# Shaping a nanobody against a Thermus HicB-like antitoxin

The site on this target, a HicB-like antitoxin domain-containing protein from Thermus, posed a problem of mostly nonpolar recognition. A helical face of alanines and leucines offered no side chains for hydrogen bonding, while the adjoining loops presented a proline and a tryptophan on one side and a glutamate on the other. All structures and binding effects described here were computed, and none was measured.

Target sequence: MKGMRYTVVLRPDPETPGVWLAEVPALPWCATFGHSPEEALENAKDALEAALEALEALGEAPPPDVTVAQISLDAA

Starting nanobody (VHH) sequence: QLQLVESGGGLVQAGGSMRLSCAASRNVDFYYAGWHRQAPGKQRELVAKIEVGIITYADSVKGRFTISRDNTKNTVYLQMNSLKVEDTAVYYCAAVIYNLPEAYWGQGTQVTVSS

In silico complex, binder last:
């Protein structure tokens, strides 16, 4: 998996104080968590590597990463 | 420990039917569930899959095989109709589960179609 990059979304878990959730939008089954943003990101790396190995074993190509954009809405 | 347990294989005459089952050992939320097969001397190939509710079949089985899922039993089925000698293979269940990054495979079940 050298040189592969995937977007990871980190956010505090609204249900559990002190926990950070990590999601990988291109690989939606890969969600994990940690007790800091840094730990959640490290766990996401490990999960991502395993998920890419899973796709290879299934004969599936790795998906392209998502594109992130922002939309501004006018006040009504 | 998540395990996938296959059943239903065996010997069948050409033109016959057979149903394979693959049960997960606990309640799971399937991202992917599918059947692959490997004939002697050949590479493992996809037969049928359900991925986020979308069903895909290999061309060689389309119209003859049906994949289905019963979430209340955590079980995936492959109904095989109009079987041909060319369908002879070991059939493997495969799954990808939400929040578990690895793929899970059953141990395989032999299907033999006699002429």
């Amino acid at each position: 998996m050298k040189g592969m990059r995937y977007t990871v979304v980190l956010r505090p878990d609204p249900e559990t104080p002190g926990v950070w959730l990590a999601e990988v939008p291109a690989l939606p089954w890969c969600a994990t968590f940690g007790h800091s943003p840094e730990e959640a990101l490290e766990n996401a790396k490990d999960a991502l590597e395993a998920a890419l190995e899973a796709l290879e074993a299934l004969g599936e190509a790795p998906p392209p990463d998502v594109t992130v954009a922002q939309i501004s809405l006018d006040a009504a | 420990q998540l395990q996938l347990v296959e059943s239903g294989g065996g010997l069948v005459q050409a033109g016959g039917s057979m149903r394979l089952s693959c049960a997960a050992s606990r309640n799971v939320d399937f991202y992917y569930a599918g059947w692959h097969r490997q004939a002697p001397g050949k590479q493992r190939e996809l037969v049928a899959k359900i991925e986020v509710g979308i069903i895909t079949y290999a061309d060689s089985v389309k119209g003859r095989f049906t994949i289905s899922r019963d979430n209340t039993k955590n079980t995936v089925y492959l109904q095989m109709n109009s079987l041909k000698v060319e369908d002879t293979a070991v059939y493997y269940c495969a799954a990808v589960i939400y929040n578990l990054p690895e793929a899970y495979w059953g141990q395989g079940t032999q299907v033999t179609v006699s002429s």

Residues are numbered sequentially along each chain, not by an antibody scheme, and belong to the binder unless identified as the target's. Each variant was made from, and compared with, the best design up to that point, called the working design.

## 1. I97F/A103V

Both mutations lay in CDR3, where I97 grazed target W29 and A103 rested against target A54. In the I97F/A103V variant, predicted recognition of the target was far poorer, and the starting sequence remained the working design. No reliable pose emerged. A branched valine may have crowded the target helix, but the two effects were not separated.

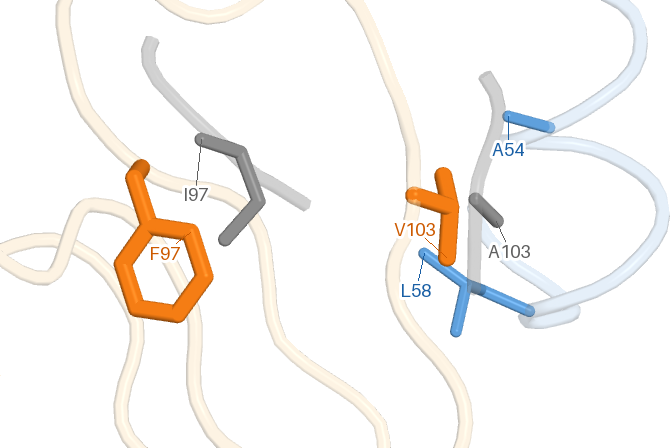
A103V and I97F are shown with target A54 and L58, with old side chains in gray, new ones in orange and target residues in blue. Here and below, any dashes link polar atoms that lie close in one sampled model; some don't hold up in repeat predictions, and the text doesn't count them.

## 2. V96K

V96 in CDR3 lay against target W29. The V96K form was predicted to perform far worse than the working design and was dropped. Its placement was uncertain, but a charged amine would probably be costly to bury beside the target's tryptophan and leucines.

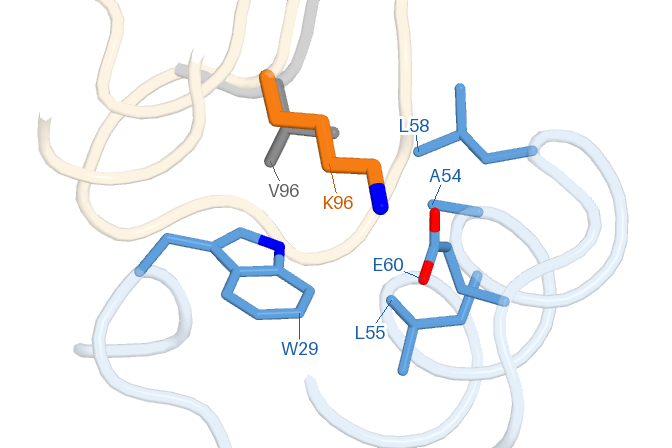
V96K is overlaid on the earlier design's pose, with target W29, A54, L55, L58 and E60.

## 3. N99G/A103P

In CDR3, N99 formed a backbone-to-backbone hydrogen bond with target W29, and A103 touched target A54. The computed effect of N99G/A103P on binding was a reduction, so the pair was set aside. The complex could not be modelled with confidence. Glycine loosens a backbone and proline restricts it, so either could have reshaped the loop.

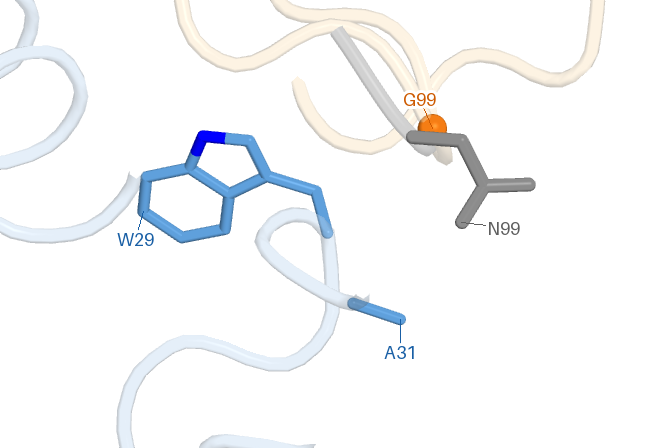
N99G is shown with target W29 and A31.

## 4. Y98L

The ring of Y98 in CDR3 sat against target P28 and W29. Introducing Y98L greatly decreased predicted affinity, and tyrosine was retained. There was no dependable pose to inspect, though leucine plausibly lacked the broad, flat face that suits packing against proline and tryptophan rings.

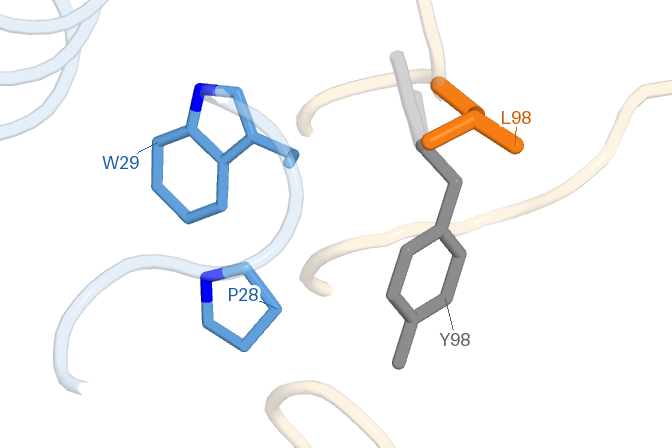
Y98L is shown with target P28 and W29.

## 5. P101K

P101 in CDR3 nestled against target A47, A50 and A51, while its backbone hydrogen-bonded to target W29. With P101K, expected affinity fell steeply, and the mutation was discarded. The binding geometry was unresolved. A compact ring probably suited this alanine patch much better than a long, charged chain, and may also have held the backbone in position.

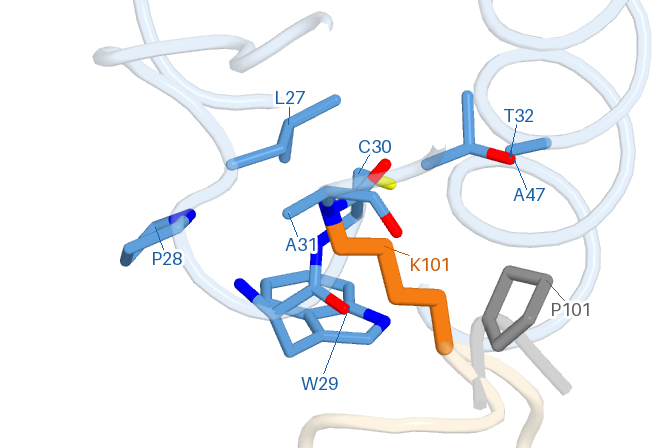
P101K is overlaid on the earlier design's pose, with target residues including W29, C30 and A47.

## 6. Y31F/E102M

Y31 in CDR1 contacted target P28 and W29, whereas E102 in CDR3 only brushed target A50 and A54. The Y31F/E102M change sharply decreased modelled affinity and was not kept. No trustworthy pose was obtained. The variant removed both a hydroxyl and a negative charge, and this comparison alone could not say which mattered.

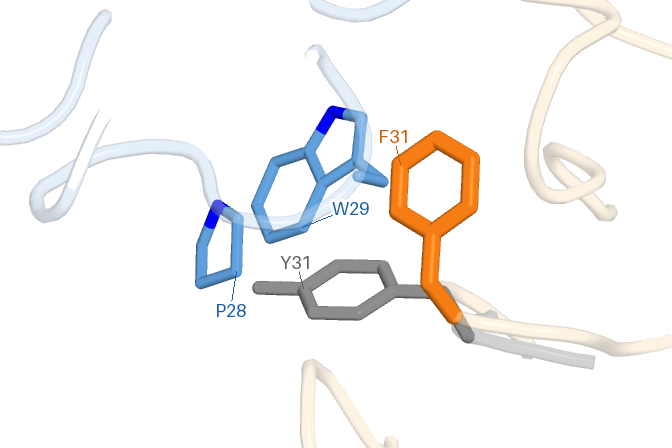
Y31F is shown with target P28 and W29.

## 7. I97V/P101D

Within CDR3, I97 had marginal contact with target W29, while P101 bridged that residue and the target's alanine patch. In the I97V/P101D variant, predicted recognition was far poorer, leaving the working design unchanged. New contacts could not be assigned. A carboxylate facing methyl groups was a likely liability, echoing the lysine result, although I97V may have contributed.

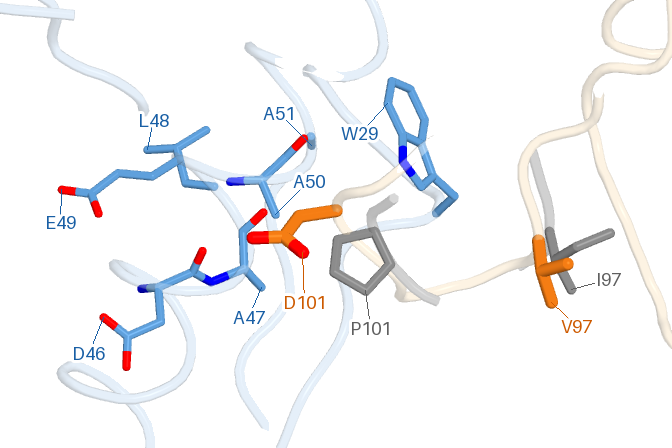
P101D and I97V are overlaid on the earlier design's pose, with target residues including W29, A47, A50 and A51.

## 8. Y32G/A103V

Y32 in CDR1 leaned on target L58, and A103 met target A54 one helical turn away. The Y32G/A103V form was computed to perform far worse than the working design and was dropped. It yielded no convincing pose. Loss of the aromatic ring, crowding by valine, or both could have been responsible.

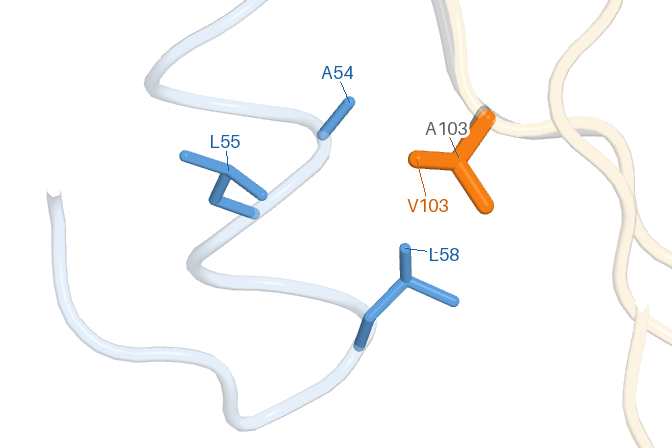
A103V is overlaid on the earlier design's pose, with target A54, L55 and L58.

## 9. Y32F

This mutation removed only the hydroxyl from Y32, the CDR1 neighbour of target L58. The predicted effect on binding was a reduction, so tyrosine stayed. F32 still met target L58, A103 gained contact with that leucine, and framework H36 exchanged packing against it for a hydrogen bond to its backbone. Since the ring contact survived, the result suggested value in a polar group here, perhaps because target E60 lay nearby.

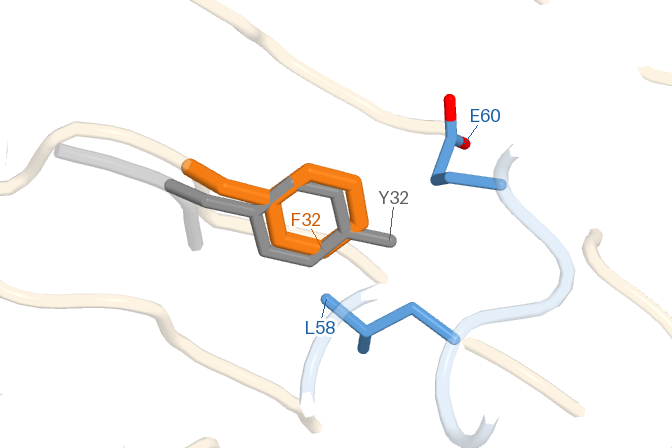
Y32F is shown with target L58 and E60.

## 10. Y31F

Here Y31, the CDR1 ring against target P28 and W29, lost its hydroxyl with no accompanying mutation. Introducing Y31F greatly decreased computed affinity, and it was not carried forward. This loss was enough to account for the Y31F/E102M result. The contacts did not explain it, since the hydroxyl had no identified partner on the target and the variant had no reliable pose.

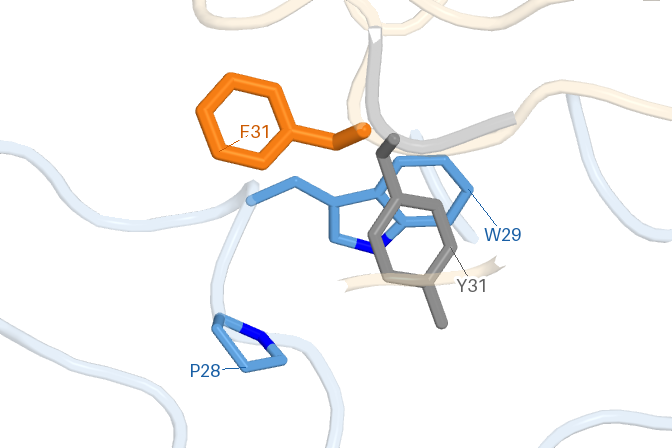
Y31F is shown beside target P28 and W29.

## 11. N99G

N99 in CDR3 engaged target W29 through a hydrogen bond between their backbones. With N99G alone, predicted affinity rose, and this variant became the working design. G99 preserved the bond, which needs no side chain. Glycine may have let the loop adopt the bonding geometry with less strain. The result also pointed to A103P as the likely liability in variant 3.

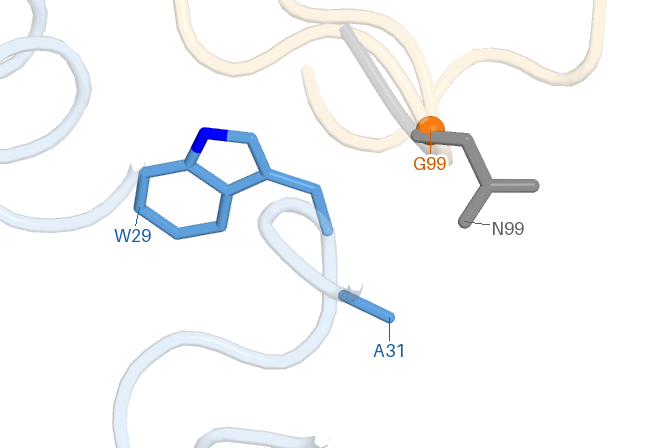
N99G is shown beside target W29 and A31.

## 12. V52D

V52 in CDR2 had no persistent contact with the target. The V52D change increased modelled affinity and joined N99G in the working design. D52 made no lasting contact either, but Y32 now also packed against target E60. An indirect adjustment of the neighbouring loops was possible, although no direct interaction explained the gain.

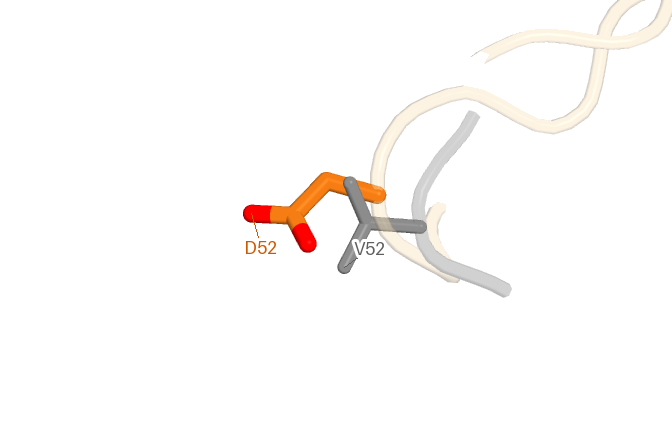
V52D is shown with no target residue close enough to be drawn.

## 13. E51H/V96L

E51 in CDR2 held its negative charge near that of target E60, and V96 in CDR3 touched target W29. In the E51H/V96L variant, predicted recognition was better, and both mutations entered the working design. H51 only skimmed target E60, while L96 reached both target W29 and L58. Relief of charge repulsion and fuller nonpolar packing were both plausible causes, but neither mutation was tested alone.

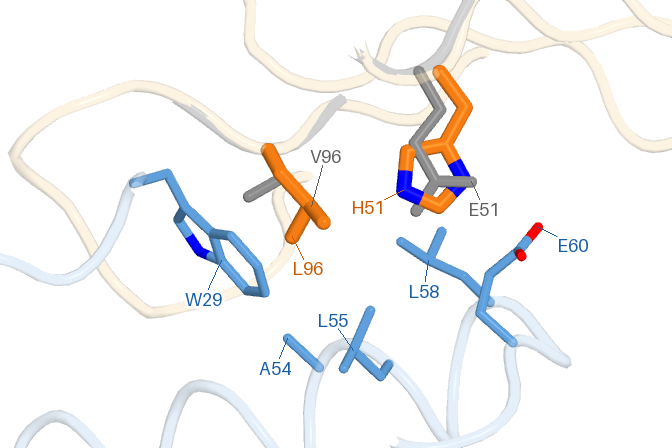
V96L and E51H are shown with target W29, A54, L55, L58 and E60.

## 14. I97F

I97 in CDR3 lay at the fringe of the interface, scarcely reaching target W29. The I97F form was predicted to perform about on a par with the working design, which kept isoleucine. F97 was just as peripheral, while A103 gained packing against target L58 and H36 lost it. This tolerance made A103V the likelier cause of the loss in variant 1, though the surrounding sequence had since changed.

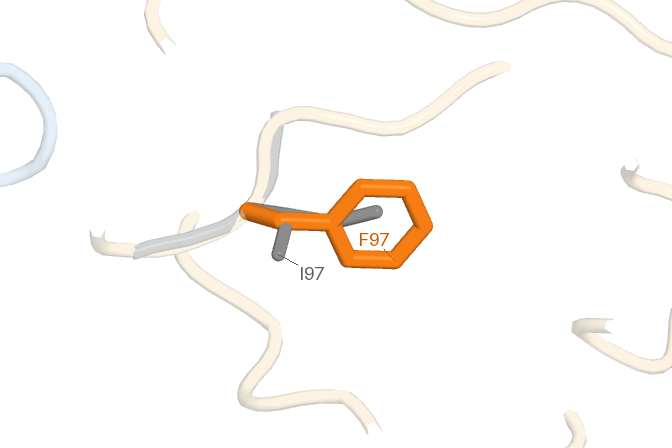
I97F is shown with no target residue near enough to be drawn.

## 15. L96I/A103P

In CDR3, L96 spanned target W29 and L58, and A103 sat against target A54. The computed effect of L96I/A103P on binding was a large reduction, and neither mutation was kept. I96 retained both partners and added target A54, which P103 also touched, while H36 lost its packing on target L58. These modest shifts hardly explained the drop. Backbone strain from proline would fit variant 3, but isoleucine's different branching could also have mattered.

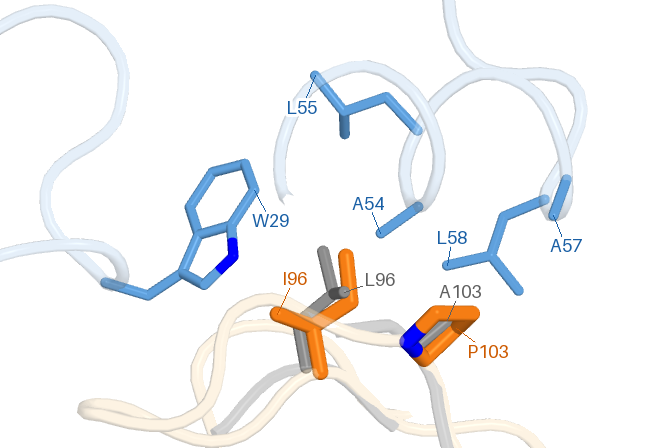
L96I and A103P are shown with target W29, A54, L55, A57 and L58.

## 16. Y32W

Y32 in CDR1 by now contacted both target L58 and E60. Introducing Y32W left predicted affinity essentially unchanged, so tyrosine remained. W32 kept both contacts and hydrogen-bonded to target E60, and framework W105 picked up target A57. The added interactions brought no evident net benefit. Tyrosine and tryptophan each combine a ring with a hydrogen-bond donor, which may be why both suited a position where phenylalanine had fared worse.

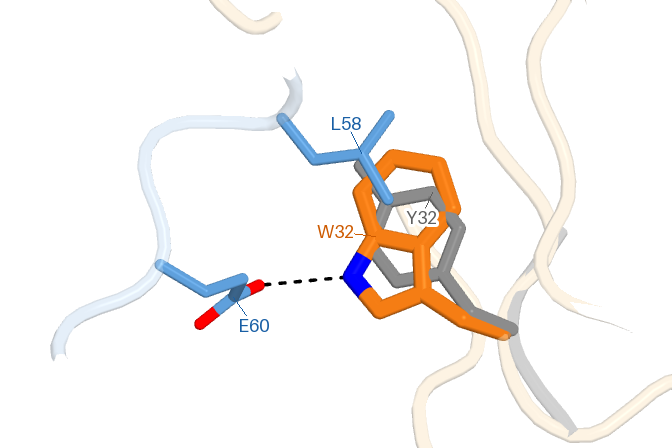
Y32W is shown with target L58 and E60.

## 17. K49R/P101F

K49 in CDR2 lay against target E60 and formed a salt bridge with it, while P101 in CDR3 covered the target's alanine patch and hydrogen-bonded to target W29. With K49R/P101F, expected affinity fell, and the working design stood.

R49 kept the salt bridge but not the packing. F101 contacted target C30, T32 and A47, giving up target A50, A51 and the bond to W29. Elsewhere, H51 gained a hydrogen bond to target E60, and A103 reached target L58. Losing proline's close fit was a plausible cause, although the share due to arginine was unknown.

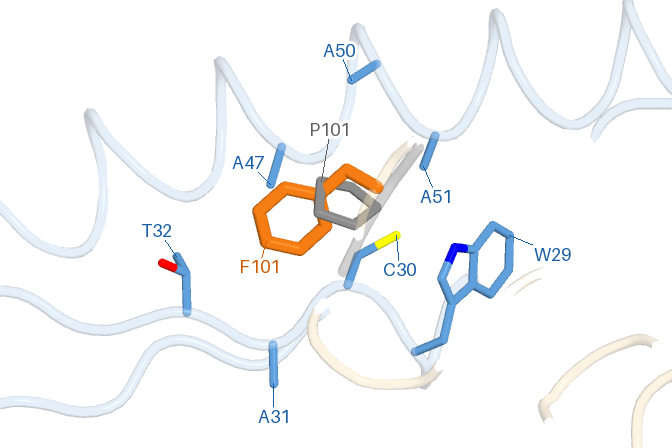
P101F is shown with target W29, C30, A31, T32, A47, A50 and A51.

## What the target wanted from a binder

The best design overall carried E51H/V52D/V96L/N99G. It was predicted to bind far better than the starting nanobody, with a confidently modelled interface.

Final sequence: QLQLVESGGGLVQAGGSMRLSCAASRNVDFYYAGWHRQAPGKQRELVAKIHDGIITYADSVKGRFTISRDNTKNTVYLQMNSLKVEDTAVYYCAALIYGLPEAYWGQGTQVTVSS

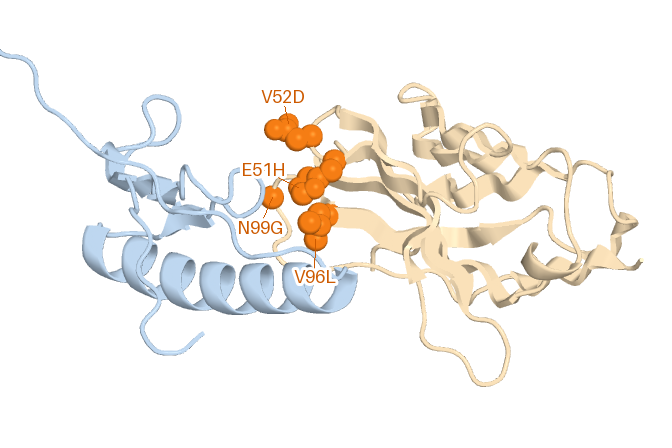
The final complex is shown with the target in pale blue, the binder in pale orange and the side chains that differ from the start as orange spheres.

Around target P28 and W29, the predictions favored tyrosines at binder positions 31 and 98, with glycine at 99 supplying a backbone hydrogen bond. Along the target helix, they favored compact nonpolar residues: proline at 101 over target A47, A50 and A51, and alanine at 103 against target A54. Leucine at 96 linked target W29 to L58, which framework H36 and W105 also contacted.

Near target E60, the preferred arrangement was a lysine salt bridge from position 49, an aromatic hydrogen-bond donor at 32, and histidine in place of glutamate at 51, a change supported only together with V96L. Aspartate at 52 helped without a steady target contact, and position 97 tolerated a larger ring.

The predictions argued against lysine at 96 or 101, removing the hydroxyl at 31 or 32, and replacing the ring at 98 with leucine. Less directly, paired mutations warned against aspartate or phenylalanine at 101 and valine or proline at 103. Extra contacts alone were a poor guide to predicted affinity, which was best served by a close nonpolar fit over the target's tryptophan and helix, with complementary charge at its glutamate.